Student: This site on bacterial L-rhamnose mutarotase mixes greasy side chains with charges and exposed loop backbone. How can a nanobody cover the nonpolar parts while satisfying the polar ones?

The target is: MERVASIMYLYPGNKEEYKKRHDELWPEMKEALKAHGAANYSIFLDEKTDTLFAYVEVEDKAIYDKIAETEICQKWWKYMAPIMKSNPNNSPVAVDLKEVFYLA

The starting nanobody is: QVQLQESGGGLVQAGGSLRLSCVASGRTISDDQTVWFRQAPGKERKFVAAINGGVTYYAESVKGRFTISRDNAKNTVHLQMNSLKPEDTAVYYCHSFDVTRRIDYWGKGTQVTVSS

Tutor: All structures and binding effects here are computed predictions, not experimental findings. Numbering runs sequentially along each chain rather than following an antibody scheme.

Student: The binder's Arg102, in CDR3, rests on target Val95. What does Arg102Leu do?

Tutor: Computed binding goes up, making this the current lead. Leucine only grazes target Tyr9, Val93 and Val95, while binder Val99 gains contact with Val93. That neighbouring nonpolar packing may explain the benefit.

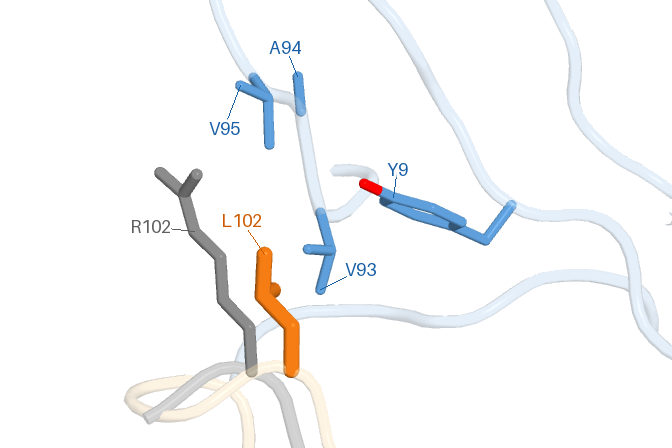
Arg102Leu, with the old side chain gray, the new one orange, and target Tyr9, Val93 and Val95 blue. Each close-up shows one of several predicted models, with close polar atoms joined by dashes; the text goes by what most predictions agree on, which may be fewer bonds.

Student: In CDR2, Asn52 hydrogen-bonds to target Asn90 and the Asn87 backbone. In CDR3, Phe97 lies against target Lys85 and Val93. How about Asn52Leu with Phe97Tyr?

Tutor: Predicted binding is far weaker, with no reliable pose. Leucine cannot supply those hydrogen bonds, but either change could be responsible.

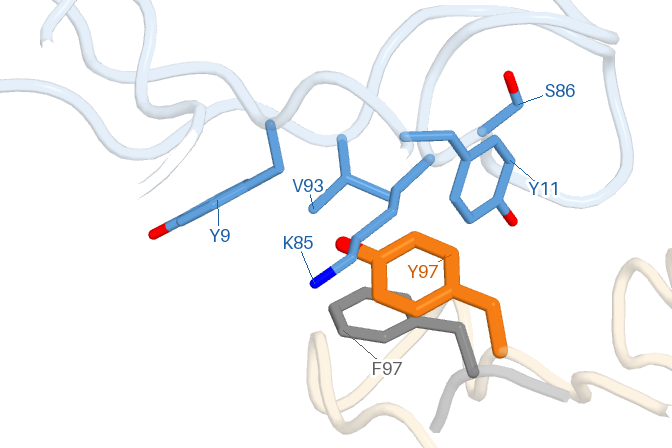
Phe97Tyr, overlaid on the earlier pose, with target Tyr11, Lys85 and Val93.

Student: And Asn52Glu alone, at that same hydrogen-bonding position?

Tutor: It is predicted to impair binding severely, and the binder's placement becomes uncertain. Glutamate is longer, charged and lacks the amide's hydrogen-bond donor, so it probably mismatches the target loop.

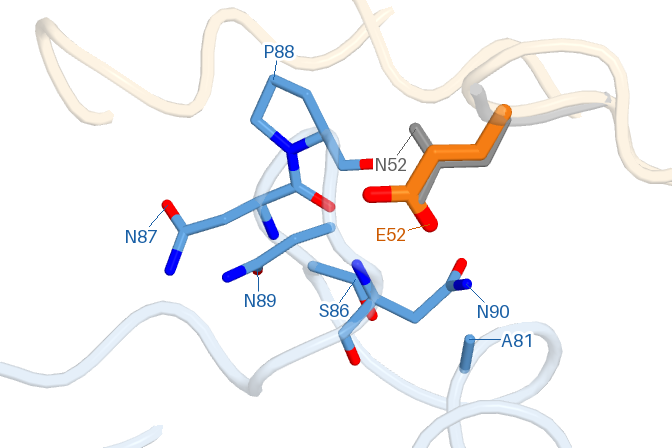
Asn52Glu, overlaid on the earlier pose, with target Asn87 and Asn90.

Student: In CDR2, Val55 has no steady contact, while Tyr57 touches target Lys78 and Pro82 and hydrogen-bonds to Asn90. CDR3's His95 meets target Tyr11. What of Val55Ala, Tyr57Gly and His95Met together?

Tutor: This variant outperforms in silico and becomes the current lead. Ala55 reaches target Lys78, Gly57 skims Pro82, and Met95 stays against Tyr11. Binder Gln33 adds packing on Tyr11 and a bond to the target's Ser86 backbone, and framework Phe47 meets target Ile83, though Val99 leaves Val93. Smaller CDR2 residues may let the binder settle closer, but no change earns individual credit.

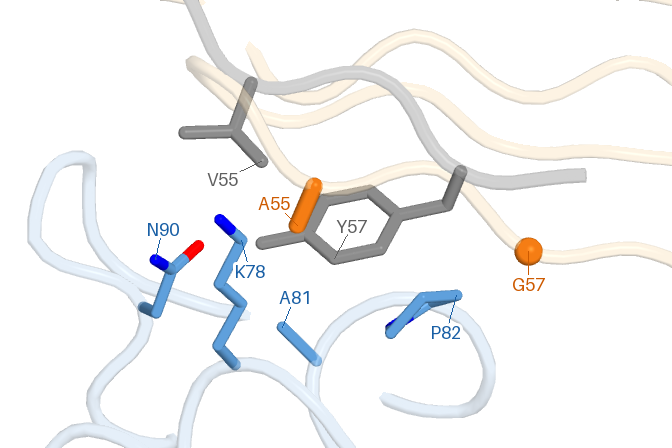
Tyr57Gly and Val55Ala with target Lys78, Pro82 and Asn90.

Student: So CDR1's Gln33 now hydrogen-bonds to target Tyr11 and the backbone of Ala81, Met84 and Ser86. What happens with Gln33Val?

Tutor: Computed binding goes down sharply, and no dependable pose emerges. Short, nonpolar valine presumably leaves those polar groups without a partner.

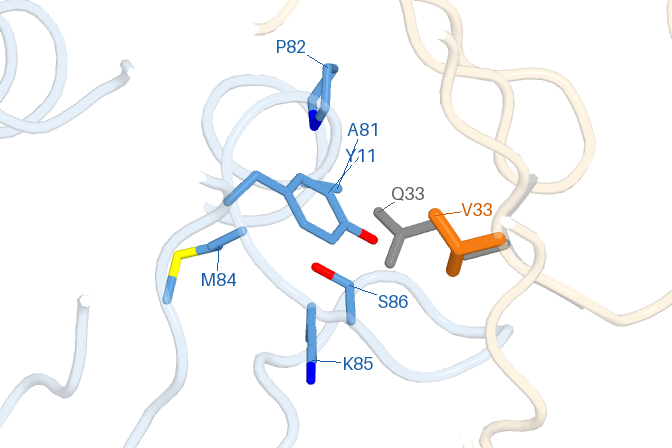
Gln33Val with target Tyr11, Ala81, Met84 and Ser86.

Student: CDR3's Asp104 forms a salt bridge with target Lys85. Does Asp104Glu matter?

Tutor: Predicted binding is essentially unchanged, so aspartate stays. Glutamate keeps the bridge and also lies along the lysine, suggesting that either length can deliver the charge.

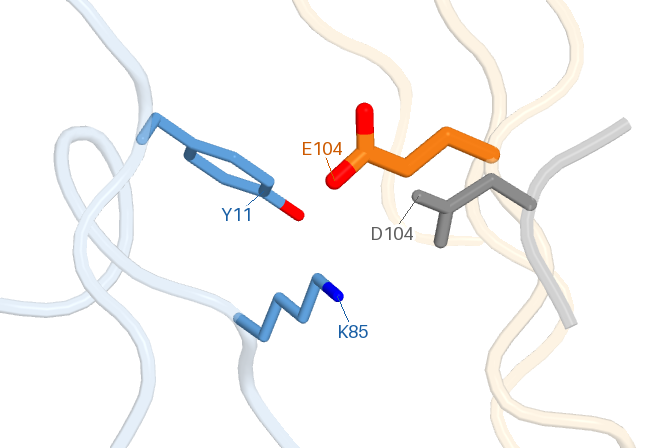
Asp104Glu with target Tyr11 and Lys85.

Student: Consider Gln33His, Thr56Lys and Phe97Gln. They replace the binder's backbone-bonding glutamine, a CDR2 threonine grazing target Pro82, and the ring on target Lys85 and Val93.

Tutor: Together they are predicted to weaken binding greatly. Without a trustworthy pose, lost hydrogen bonds and lost aromatic packing are both plausible causes.

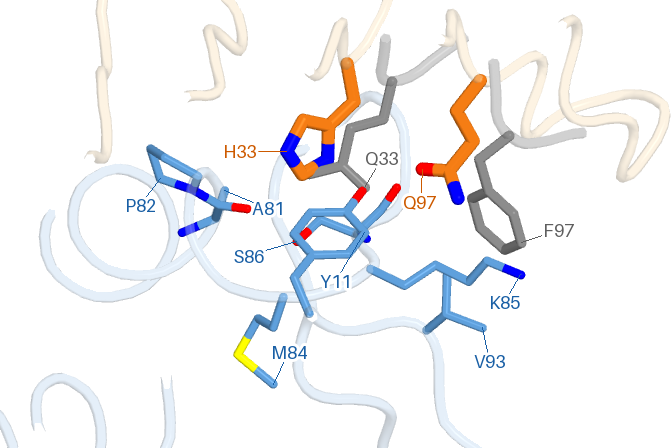
Gln33His and Phe97Gln with target Tyr11, Lys85 and Val93.

Student: What if Asn52Ile replaces the amide bonded to target Asn87 and Asn90?

Tutor: It underperforms badly in silico. Isoleucine fits against target Ser86, Asn87 and Pro88, but the hydrogen bonds vanish and binder Val99 loses Asn87. Nonpolar contact apparently cannot compensate here.

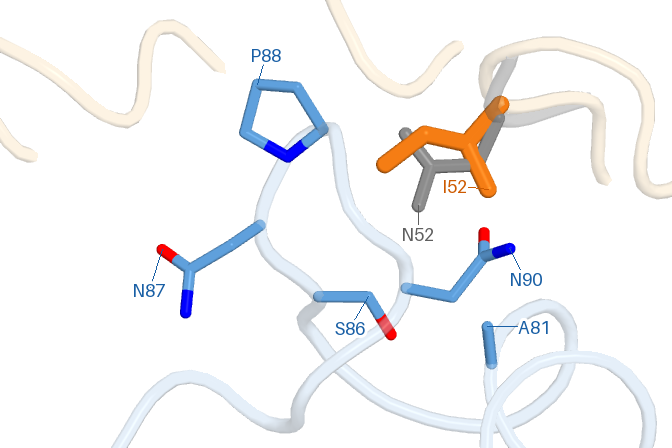
Asn52Ile with target Ser86, Asn87, Pro88 and Asn90.

Student: Binder Gly57 skims target Pro82, and Asp104 pairs with target Lys85. How does Gly57His with Asp104Phe fare?

Tutor: Predicted binding is much weaker, and the pose is unresolved. Phenylalanine cannot form the salt bridge and histidine may crowd the target helix, though their effects cannot be separated.

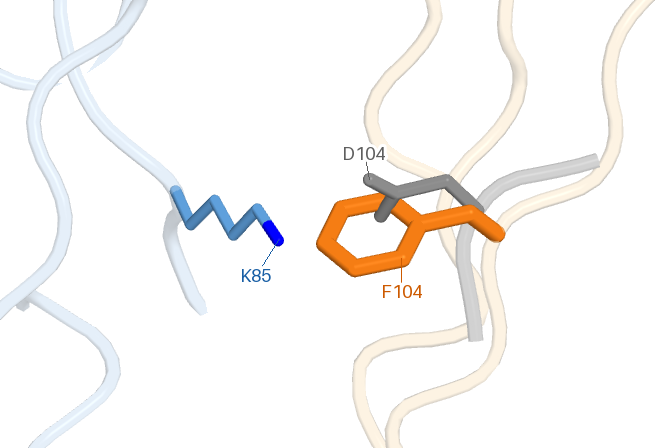
Asp104Phe, overlaid on the earlier pose, with target Lys85.

Student: What about Asn52Met, Phe97Trp and Leu102Arg? On the target, the asparagine bonds to Asn87 and Asn90, the phenylalanine covers Lys85 and Val93, and the leucine brushes Val93.

Tutor: Computed binding goes down. Met52 lies along target Ser86, Asn87, Pro88 and Asn90 without hydrogen bonds, Trp97 keeps the old ring's partners, and Arg102 grazes target Val95. Binder Phe47 gains Tyr11. The missing bonds are a likely cost, though not an isolated one.

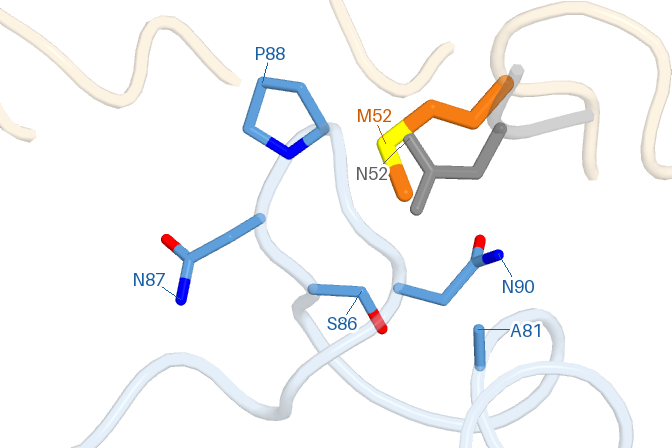
Asn52Met with target Ser86, Asn87, Pro88 and Asn90.

Student: Within CDR3, Phe97 touches target Lys85 and Val93, Val99 touches Asn87, and Asp104 bridges to Lys85. What follows from Phe97Trp, Val99Ile and Asp104Lys?

Tutor: The combination is predicted to impair binding heavily and yields no credible pose. Placing a positive charge opposite target Lys85 is my main suspect, although the added bulk could contribute.

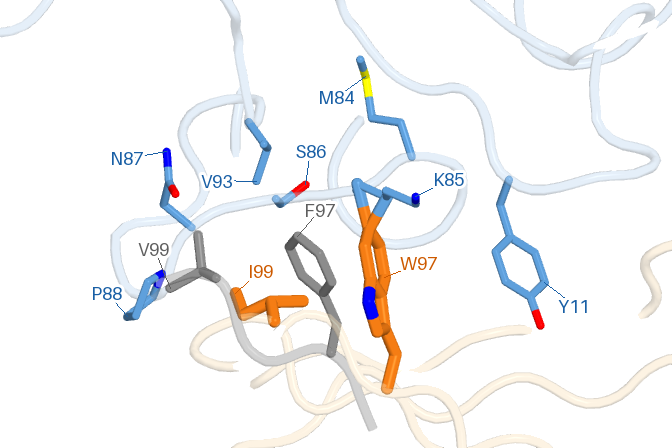
Phe97Trp and Val99Ile with target Lys85, Asn87 and Val93.

Student: Binder Gln33 links target Tyr11 and the nearby backbone, while Ala55 sits on target Lys78. And Gln33Thr with Ala55Pro?

Tutor: Computed binding goes far down, leaving the pose undetermined. Threonine is polar but probably too short to span glutamine's partners, and proline may distort CDR2.

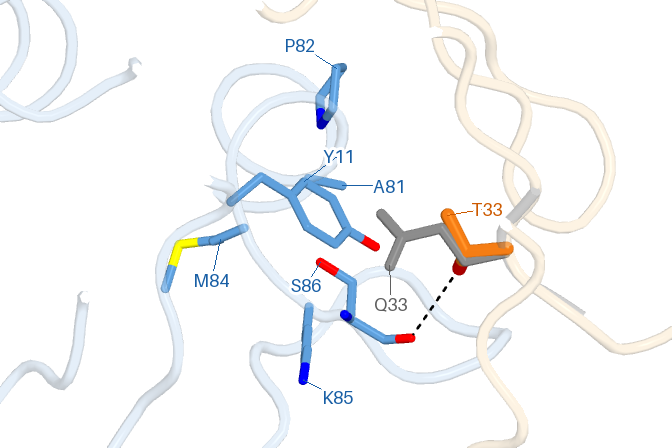
Gln33Thr with target Tyr11, Ala81, Met84 and Ser86.

Student: Take Asn52Tyr, Gly57Ala and Leu102Phe, which alter the bonds to target Asn87 and Asn90 and the light touches on Pro82 and Val93.

Tutor: That variant underperforms by a wide margin in silico, with no reliable placement. All three residues grow, so crowding may compound the loss of the amide.

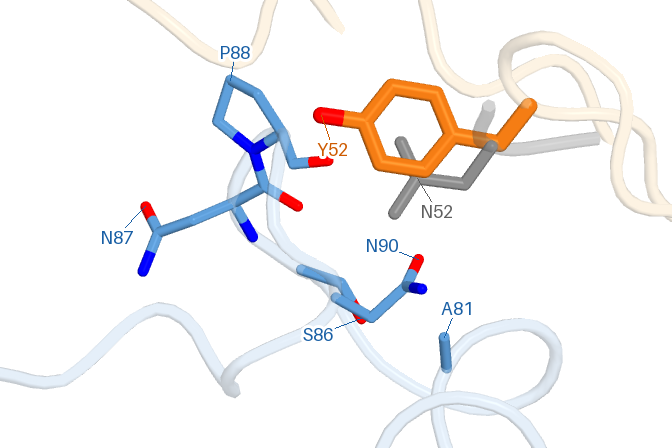
Asn52Tyr with target Asn87, Pro88 and Asn90.

Student: CDR2's Thr56 only brushes target Pro82. What does Thr56Ile do?

Tutor: It is predicted to strengthen binding greatly and joins the current lead. Isoleucine still only brushes Pro82, but binder Ala55 now rests on that proline too. Perhaps the loop seats better, though the contacts hardly explain so large a gain.

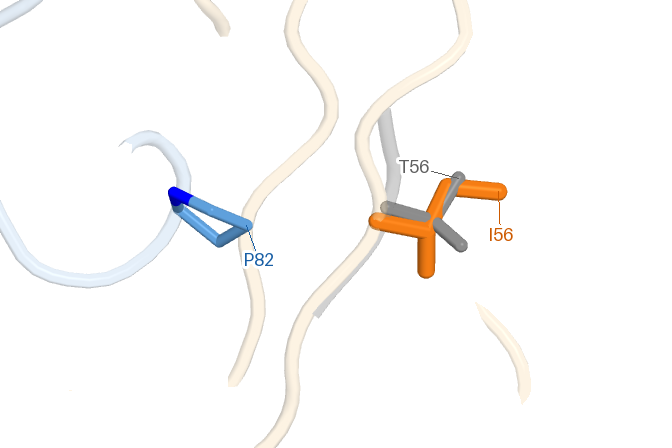
Thr56Ile with target Pro82.

Student: CDR1's Thr28 has no steady partner, Ala55 meets target Lys78 and Pro82, and Ile56 grazes Pro82. How about Thr28Ser, Ala55Val and Ile56Thr?

Tutor: Predicted binding is far weaker. Ser28 remains unengaged, Thr56 grazes Pro82, and Val55 keeps only Lys78. Undoing the favourable isoleucine probably accounts for some of the drop.

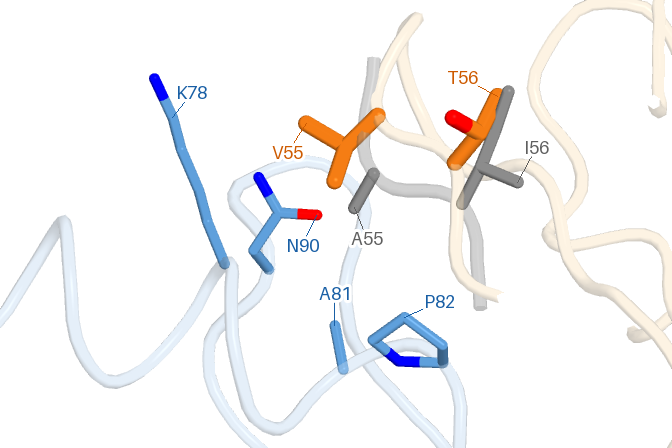
Ala55Val and Ile56Thr with target Lys78 and Pro82.

Student: CDR1's Asp31 lightly touches target Pro88, as CDR3's Leu102 does target Val93. What of Asp31Ser with Leu102Arg?

Tutor: Computed binding goes up, and both enter the current lead. Ser31 still skims Pro88, and Arg102 has no steady contact. Binder Gln33 gains packing on target Ser86, while binder Phe37 and Val99 lose target Pro12 and Asn87, respectively. These contacts offer no clear explanation. Since leucine was preferred earlier, serine may be responsible, but it is never tested alone.

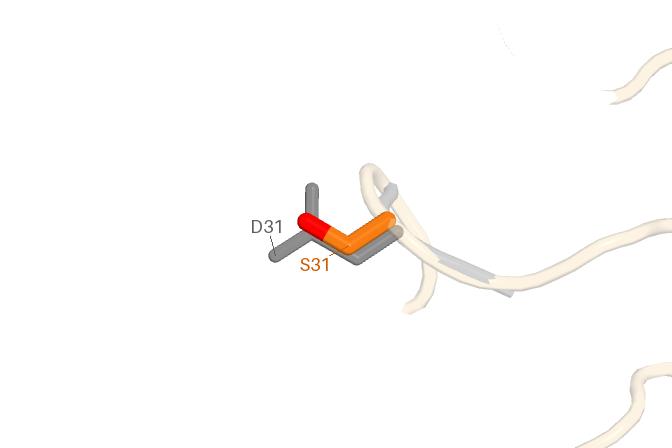
Asp31Ser, with no target residue close enough to draw.

Student: And Gly57Leu, where the binder's glycine just reaches target Pro82?

Tutor: It is predicted to weaken binding substantially. Leucine contacts target Tyr79 and Pro82, but the pose shifts. Binder Val35 and Phe47 lose target Tyr11, Gln33 loses its packing on Ser86, and binder Glu44 approaches the like-charged target Glu16. The bulk seems to lever the binder out of position.

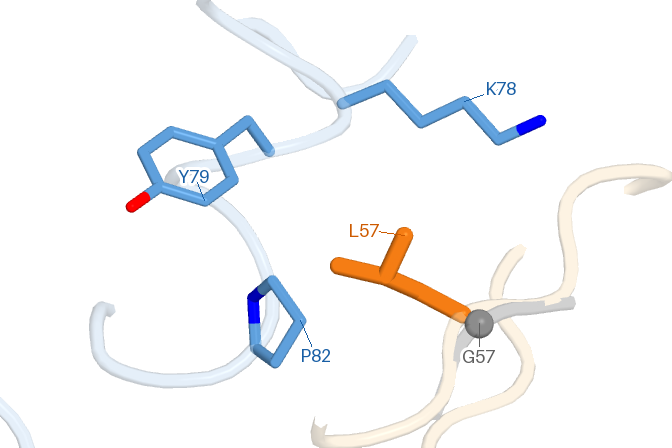
Gly57Leu with target Lys78, Tyr79 and Pro82, the old binder overlaid on the new pose.

Student: Which design comes out best overall?

Tutor: The one carrying Asp31Ser, Val55Ala, Thr56Ile, Tyr57Gly and His95Met, with Arg102 restored. Its interface is confidently modelled, and predicted binding is far stronger than at the start.

Its sequence is: QVQLQESGGGLVQAGGSLRLSCVASGRTISSDQTVWFRQAPGKERKFVAAINGGAIGYAESVKGRFTISRDNAKNTVHLQMNSLKPEDTAVYYCMSFDVTRRIDYWGKGTQVTVSS

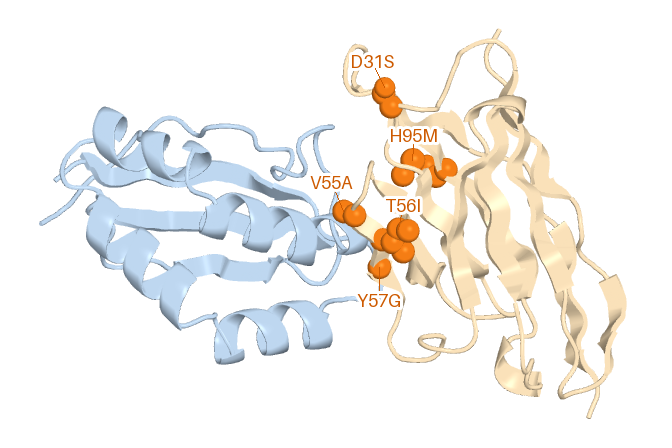
The final complex, with the target pale blue, the binder pale orange, and side chains that differ from the start as orange spheres.

Student: What does this target want from a binder?

Tutor: The predictions favour amides at binder Gln33 and Asn52 to bond with the target's exposed backbone, and an acid at 104 facing target Lys85. Around these, binder Val35, Phe37, Phe47 and Met95 give target Tyr11 a nonpolar surround, while Phe97 covers target Lys85 and Val93. Beside target Pro82, the favoured CDR2 has isoleucine at 56 between small residues, alanine at 55 and glycine at 57. The predictions argue against trading either amide for greasy contact, adding bulk at 57 and, less certainly, removing the negative charge at 104.